A binder to this site on the Streptosporangiaceae anti-sigma factor antagonist has a mixed surface to deal with: exposed leucines and a methionine lie among arginines and aspartates, whose charges are costly to bury without partners.

Target: MSRELSIDVDHHERPGCTVVTVGGDIDRNSSPLLRDTIQELVSVHRTRLVVDVGGITFCDSTGLRALLSGARTTSEAGGWLRLAGVRGHLERLLRMTDLYDRFPMDADVTDSLDHPSEADLRPPERPE

Starting nanobody: EVQLLESGGGLVQPGGSLRLSCAASGFTFGNYLSSWVRQAPGKGPEWVSAIGDDGPFSDYADSVKGRFTISRDNSKNTLYLQMNSLRAEDTAVYYCAKVITDGRGASSYRGQGTLVTVSS

Here is the predicted structure of the unmutated complex.
């Protein structure tokens, strides 16, 4: 019944971020994989994440906790987490739980890569 | 039937504290996400905090970090929100909410709310 969770990671230099493409089901059995992937990325200083959820077919409360934990972990490391492709079941779940506004969102990854967050636009040469 | 009942609201001066409670009944144990949401007069709902039922996970909106603490007592099936250093902008009706997932379905439950007024 459950679809296996798939995760693909693609690093970008411009803008400097990492795209995490997630497909399938995020549930009790699979949410640790997503959580651990995000924690590992942060541990190697990849703290600006676009999580492409367009391929998610199911998400439950454990999946919501993994997404919230990822947003917190990246923020505590000075980065950010954005969701791309929120639709269908996941959109309804986020709205019914009042979590829709917790996450910055883009229609798709192309939008995420074309509209870097203002927090991400700090070249090092303007500290004054 | 599932019931959530908030309590502990009231009138408090700026800088004061309140502790909100949410008693839950009518469902069995499971993996839930429990949360507090508030709605100020004339505004839409604003998520405040969430806590997992089975681990040390908790999270807060930036506007309340350091001032509010979410907690739970699973033996009493009760969710709490300790609110310190209250400000006028914290004035709102506060709701507790639970997300319950069952197979491929999800349900969100919310109480009738408790009013918190922060005013001189």
């Amino acid at each position: 019944m459950s679809r296996e969770l798939s995760i693909d990671v693609d690093h970008h230099e411009r803008p400097g971020c990492t795209v995490v493409t997630v497909g399938g089901d995020i549930d009790r059995n699979s949410s640790p994989l997503l959580r651990d992937t995000i924690q590992e990325l942060v541990s190697v200083h990849r703290t600006r994440l676009v999580v492409d959820v367009g391929g998610i077919t199911f998400c439950d409360s454990t999946g919501l906790r993994a997404l919230l934990s990822g947003a917190r972990t990246t923020s505590e490391a000075g980065g950010w987490l954005r969701l791309a492709g929120v639709r269908g079941h996941l959109e309804r779940l986020l709205r019914m739980t009042d979590l829709y506004d917790r996450f910055p969102m883009d229609a798709d990854v192309t939008d995420s890569l074309d509209h870097p967050s203002e927090a991400d636009l700090r070249p090092p040469e303007r500290p004054e | 039937e599932v019931q959530l009942l908030e309590s502990g609201g009231g009138l408090v001066q700026p800088g004061g504290s309140l502790r909100l409670s949410c008693a839950a009944s009518g469902f069995t144990f499971g993996n839930y996400l429990s949360s507090w949401v508030r709605q100020a007069p004339g505004k839409g709902p604003e998520w405040v905090s969430a806590i997992g039922d089975d681990g040390p996970f908790s999270d807060y909106a930036d506007s309340v970090k350091g001032r509010f603490t979410i907690s739970r007592d699973n033996s009493k099936n009760t969710l709490y929100l300790q609110m310190n250093s209250l400000r006028a902008e914290d004035t709102a009706v506060y709701y507790c909410a639970k997300v319950i997932t069952d197979g491929r379905g999800a349900s969100s439950y919310r109480g009738q709310g408790t009013l918190v007024t922060v005013s001189s």

All structures and mutation effects here come from computational prediction, with nothing measured experimentally. Numbering is sequential along each chain, not an antibody scheme, and residues are the binder's unless marked as the target's. Each variant is built on and compared with the reference, the best design so far.

N31P+G52F+P56G changes CDR1 and CDR2. N31 grazes target R28 and S61, G52 grazes target R65, and P56 has no steady partner. Predicted binding is greatly improved, and this becomes the reference. F52 lies against target S61, L64, R65 and L68, taking over contacts from L33, while P31 and G56 only skim the surface. The ring probably fills empty space, though its contribution is not isolated here.

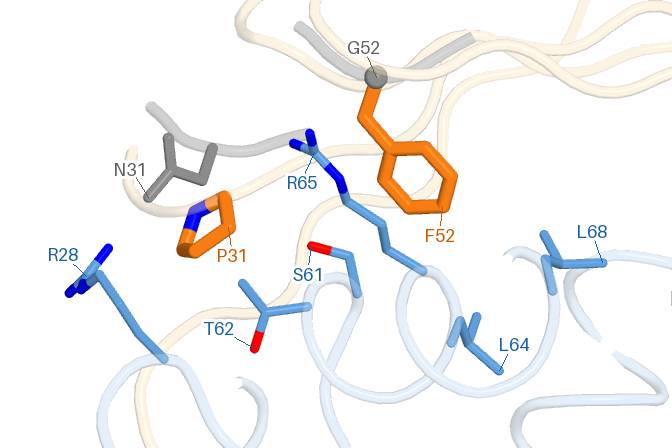
G52F and N31P (old side chains gray, new orange) with target S61, L64, R65 and L68 (blue). The close-ups each come from a single predicted structure, whose polar contacts are dashed; the text goes by what most predictions agree on, which may be fewer bonds.

Y32W+G103L+R104L replaces two marginal contacts plus CDR3's R104, which pairs with target D25 and rests on target F58. The modelled interaction gets weaker. None of the new side chains finds a steady partner, so losing arginine's contacts is a plausible cause.

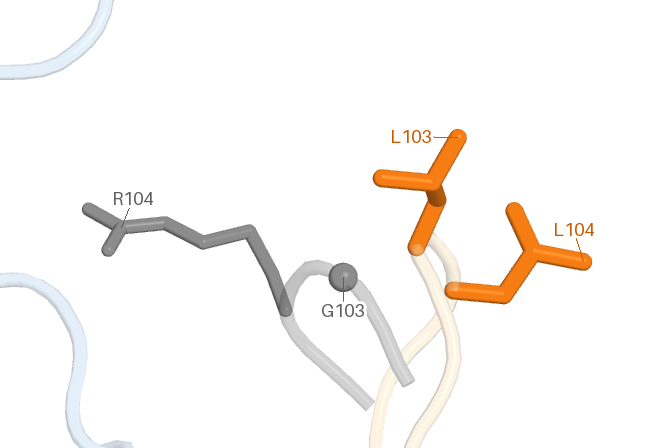
R104L and G103L, with the old binder laid onto the new pose.

D59E lengthens a CDR2 acid that forms a salt bridge with target R102. Predicted affinity increases, and the mutation is kept. E59 bridges to target R72 instead, and Y32 gains a backbone hydrogen bond to target S61. The extra reach may allow better charge pairing.

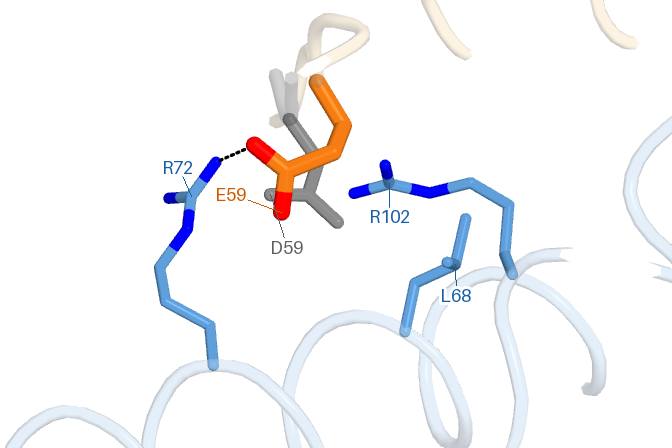
D59E with target L68, R72 and R102.

S58Y+R104K+A106L alters S58, which has a backbone hydrogen bond to target R72, the bridging R104, and A106, which touches target M96. Predicted binding is sharply reduced. Y58 keeps the bond and L106 adds packing, but K104 loses target D25 and F58. Positive charge alone may not substitute for arginine's reach and flat tip.

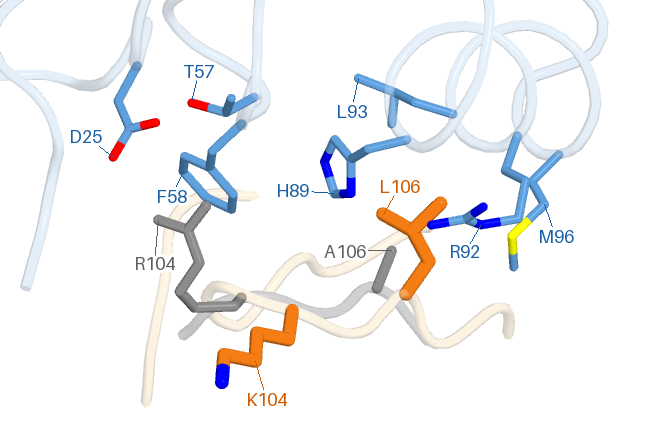
A106L and R104K with target D25, F58, L93 and M96.

In P31H+L33S+E59W, the outgoing residues contact target D60, T97 and R72, respectively. The modelled interaction gets much weaker. The binder cannot be placed reliably, so blaming the removed acid or tryptophan's bulk would be guesswork.

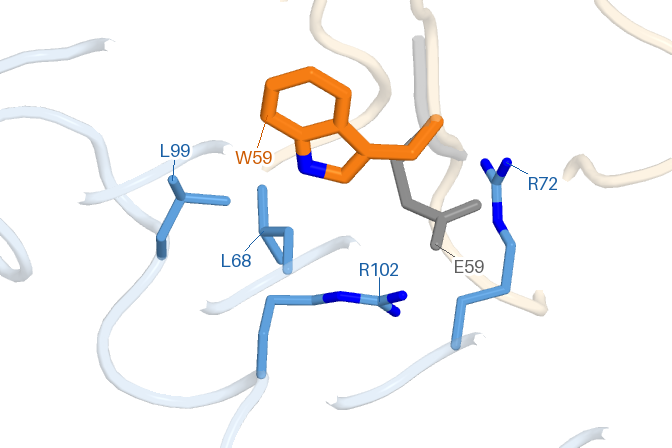
E59W laid onto the earlier pose, near target L68, R72 and R102.

V99T+T101F changes CDR3, where V99 touches target M96 and T97, and T101 meets target D60 and hydrogen-bonds to the target S61 backbone. The pair is predicted to improve binding and joins the reference. T99 retains target T97, while F101 covers target D60, S61 and L93. Burying that leucine may outweigh the lost hydrogen bonding.

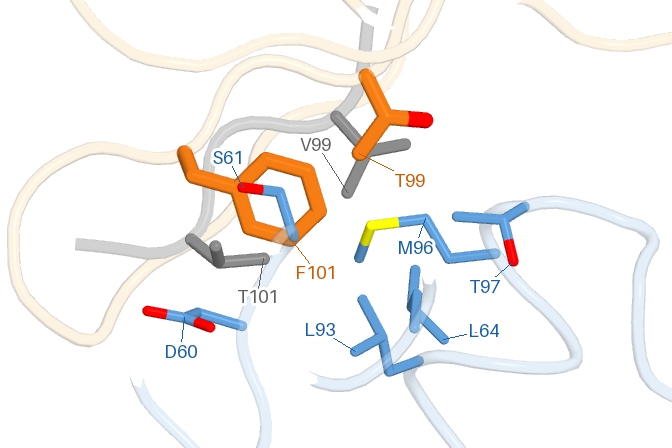
T101F and V99T with target D60, S61, L93 and T97.

F57Y+R104T modifies the CDR2 ring spanning target R65, L68, S69 and R72, and replaces the partner of target D25. Predicted affinity decreases. Y57 hydrogen-bonds to target S69 and R72 but leaves target L68, and T104 forms no salt bridge. The new bonds apparently do not repay those losses.

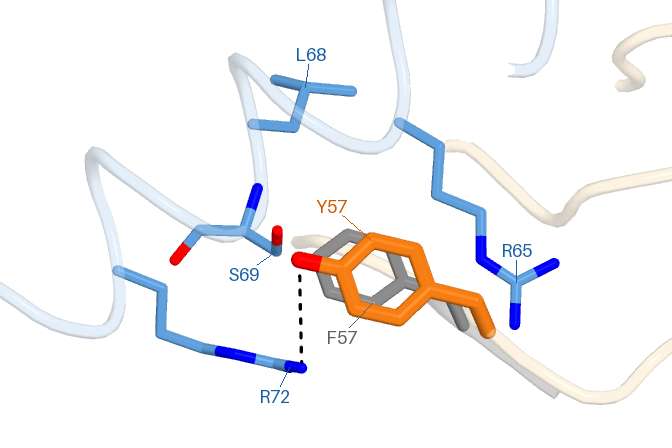
F57Y with target R65, L68, S69 and R72.

F57L+F101L puts leucine in place of the rings over target L68 and L93. Predicted binding is greatly reduced. L101 keeps the same partners, whereas L57 holds only target R65, suggesting that leucine is too small to span this helix.

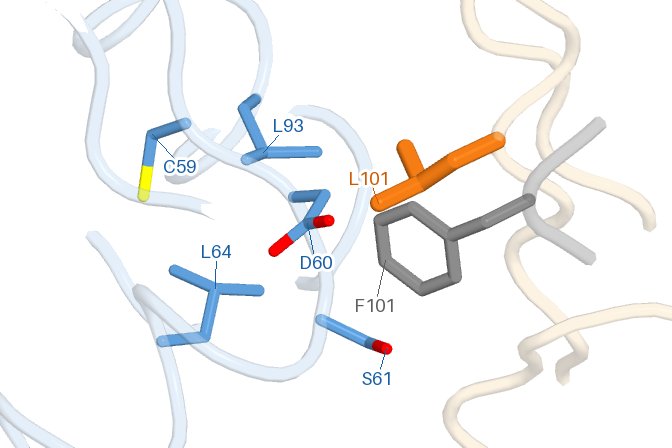
F101L with target D60, S61 and L93.

F57I changes only the ring lying along the target helix from R65 to R72. This is predicted to impair binding. I57 also reaches just target R65, and packing gained elsewhere does not compensate, supporting a need for a broad, flat side chain.

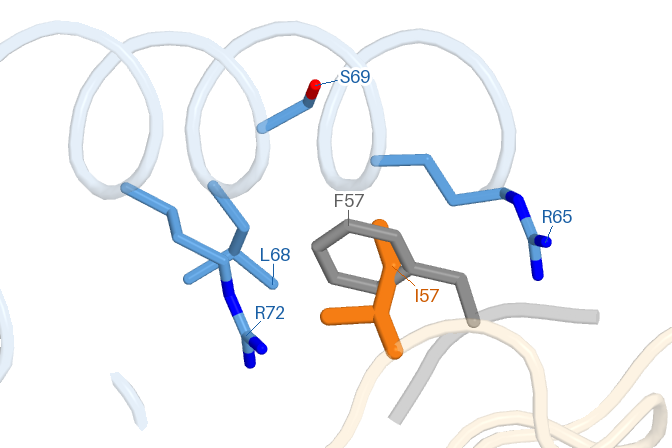
F57I with target R65, L68, S69 and R72.

S58D+F101M replaces the serine bonded to target R72 and the ring on target D60, S61 and L93. Predicted affinity decreases steeply. Yet the backbone bond survives, and M101 even adds target L64. The contacts do not explain this result.

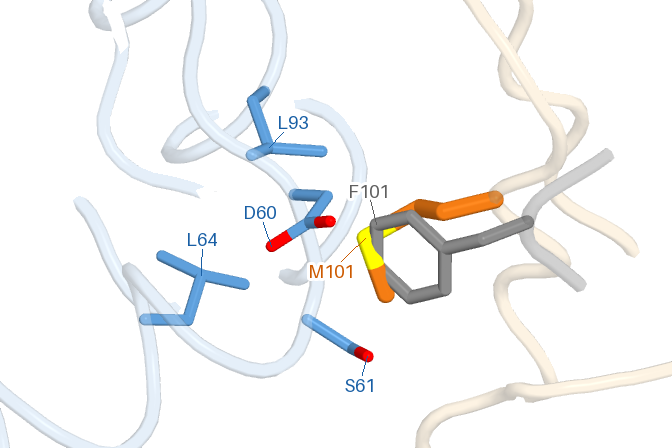
F101M with target D60, S61, L64 and L93.

R104Y+S108D changes the CDR3 residues touching target D25 and F58, and target M96, respectively. The modelled interaction becomes far weaker. Both newcomers merely brush the target. The missing salt bridge and an acid beside a nonpolar methionine could each contribute.

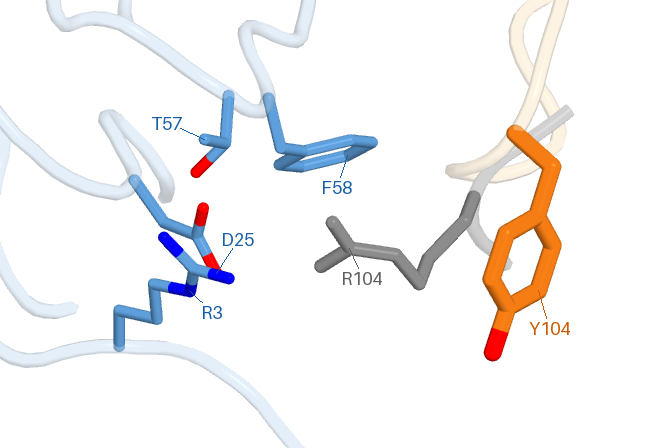
R104Y with target R3, D25 and F58.

D54Q+F57D+F101S swaps out the CDR2 acid paired with target R65 and the rings covering target L68 and L93. Predicted binding is reduced. D57 takes over the salt bridge and S101 bonds to the target C59 backbone, but position 57 covers less helix and R104 loses target D25. Polar contacts seem an incomplete replacement.

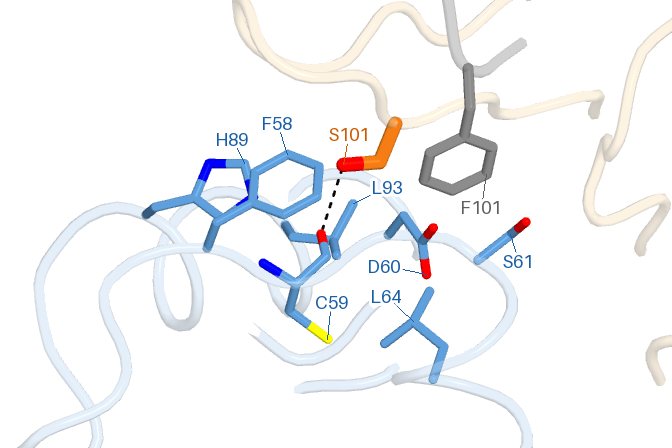
F101S with target C59, D60 and L93.

D54Y+T99L replaces the same partner of target R65, along with the threonine on target T97. Predicted binding is essentially unchanged, and the reference stays. Y54 has no stable contact, while L99 additionally reaches target S61 and L93, which F52 and F101 respectively give up. Gains and losses may cancel.

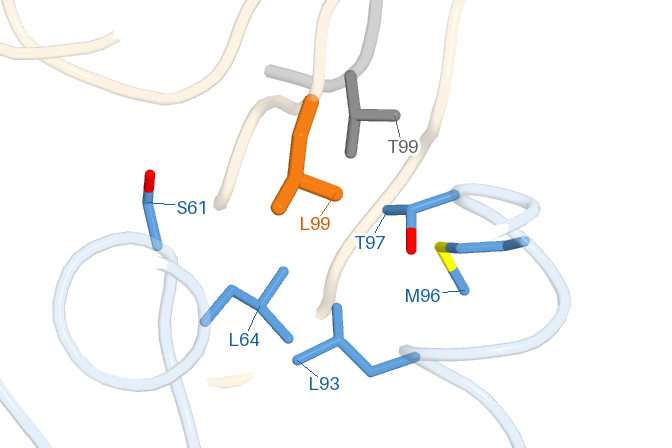
T99L with target S61, L93 and T97.

F52A removes the ring resting on target S61, L64, R65 and L68. Predicted affinity decreases markedly. A52 retains only target R65, and both F57 and S58 lose target R72. The phenylalanine therefore appears to seat the rest of CDR2 as well as supplying its own packing.

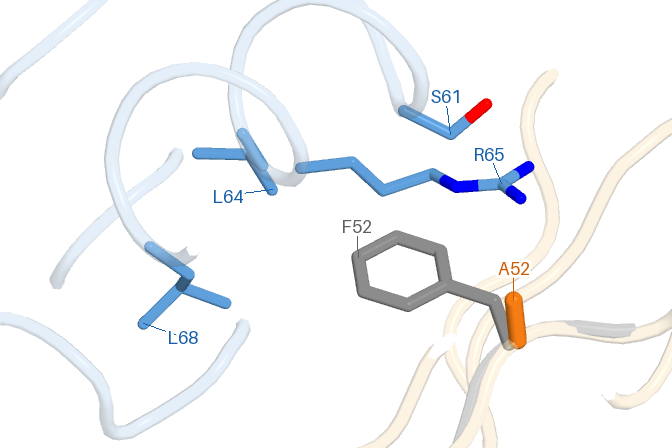
F52A with target S61, L64, R65 and L68.

S58I+E59R mutates the neighbors that hold target R72 by a backbone bond and a salt bridge. This is predicted to impair binding severely. No trustworthy complex emerges, although repulsion between the new arginine and target R72 and R102 is a reasonable suspicion.

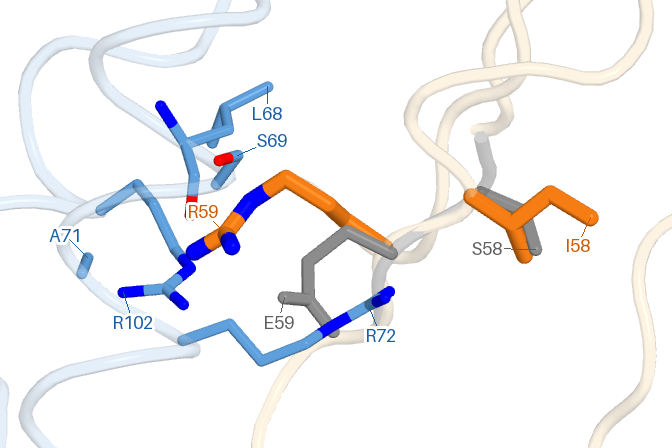
E59R and S58I laid onto the earlier pose, near target R72 and R102.

G56P+F57Y+F101L changes a glycine grazing target R65 and the rings on target L68 and L93. The modelled interaction gets much weaker. Y57 keeps only target R65, L101 loses target L93, and the S58 backbone bond disappears. Proline may restrict the loop, compounding the packing losses.

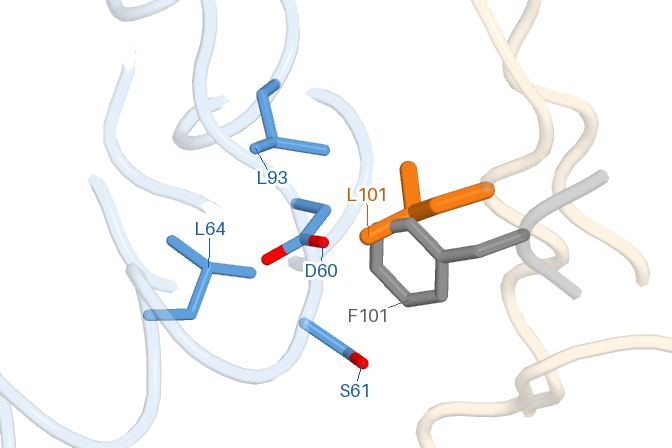
F101L with target D60, S61, L64 and L93.

D54I+F57Y+E59P replaces the acids paired with target R65 and R72, plus the ring touching both. Predicted binding is reduced. I54 leans on target R65 and Y57 on target L68, S69 and R72, but both salt bridges and the S58 bond are gone, probably outweighing new hydrogen bonds elsewhere.

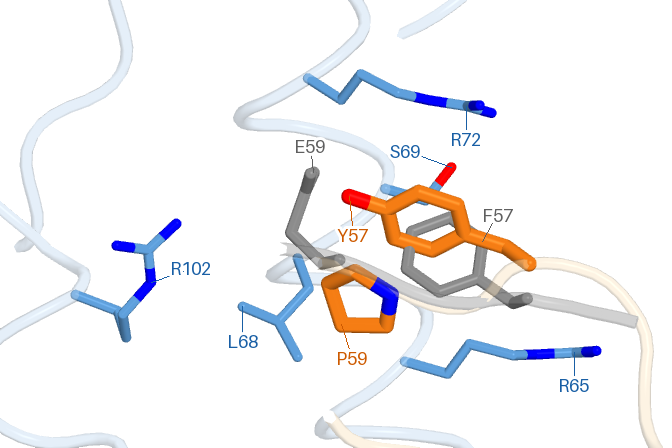
F57Y and E59P with target R65, L68 and R72.

In S58T+T99V+A106I, the outgoing serine bonds to target R72, the threonine touches target T97, and the alanine skims target L93 and M96. Predicted affinity decreases. T58 and V99 preserve those contacts and I106 packs against target H89, L93 and M96, leaving no evident structural explanation.

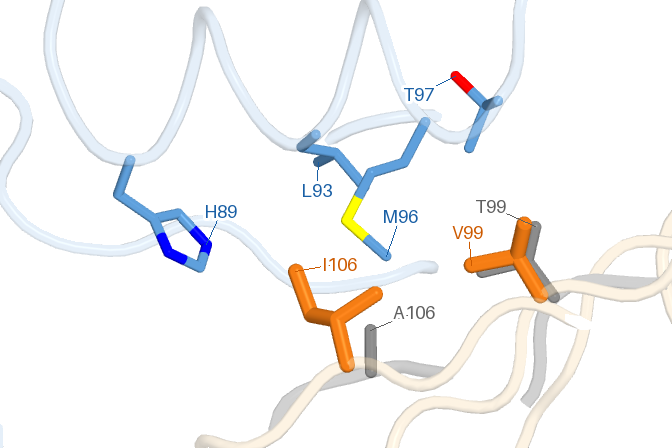
A106I and T99V with target H89, L93, M96 and T97.

The best design overall carries N31P+G52F+P56G+D59E+V99T+T101F, with a confidently modelled interface and much stronger predicted binding than the start.

Final nanobody: EVQLLESGGGLVQPGGSLRLSCAASGFTFGPYLSSWVRQAPGKGPEWVSAIFDDGGFSEYADSVKGRFTISRDNSKNTLYLQMNSLRAEDTAVYYCAKTIFDGRGASSYRGQGTLVTVSS

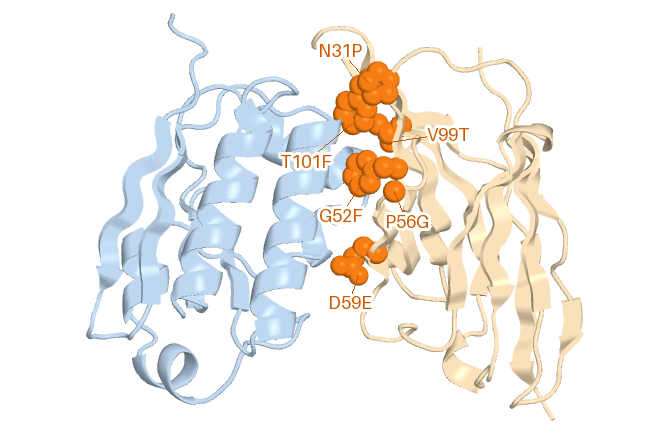
The final complex, with the target pale blue, the binder pale orange and mutated side chains as orange spheres.

The predictions favor aromatic packing flanked by complementary charges. Single mutations support phenylalanine at binder positions 52 and 57, along the target helix from S61 to R72, and glutamate over aspartate at 59, facing target R72. Evidence from combined mutations favors F101 over target L93 and R104 against target D25 and F58. Framework V37, W47 and R110 contact the target around D98, but their preferences are untested.

The predictions argue against shrinking the rings, replacing R104, or putting a bulky or positive residue at 59. Every variant with tyrosine at 57, a substitution at 58 or a larger residue at 106 also has reduced predicted binding, though always alongside other mutations. Positions 54 and 99 look more tolerant, at least when changed together.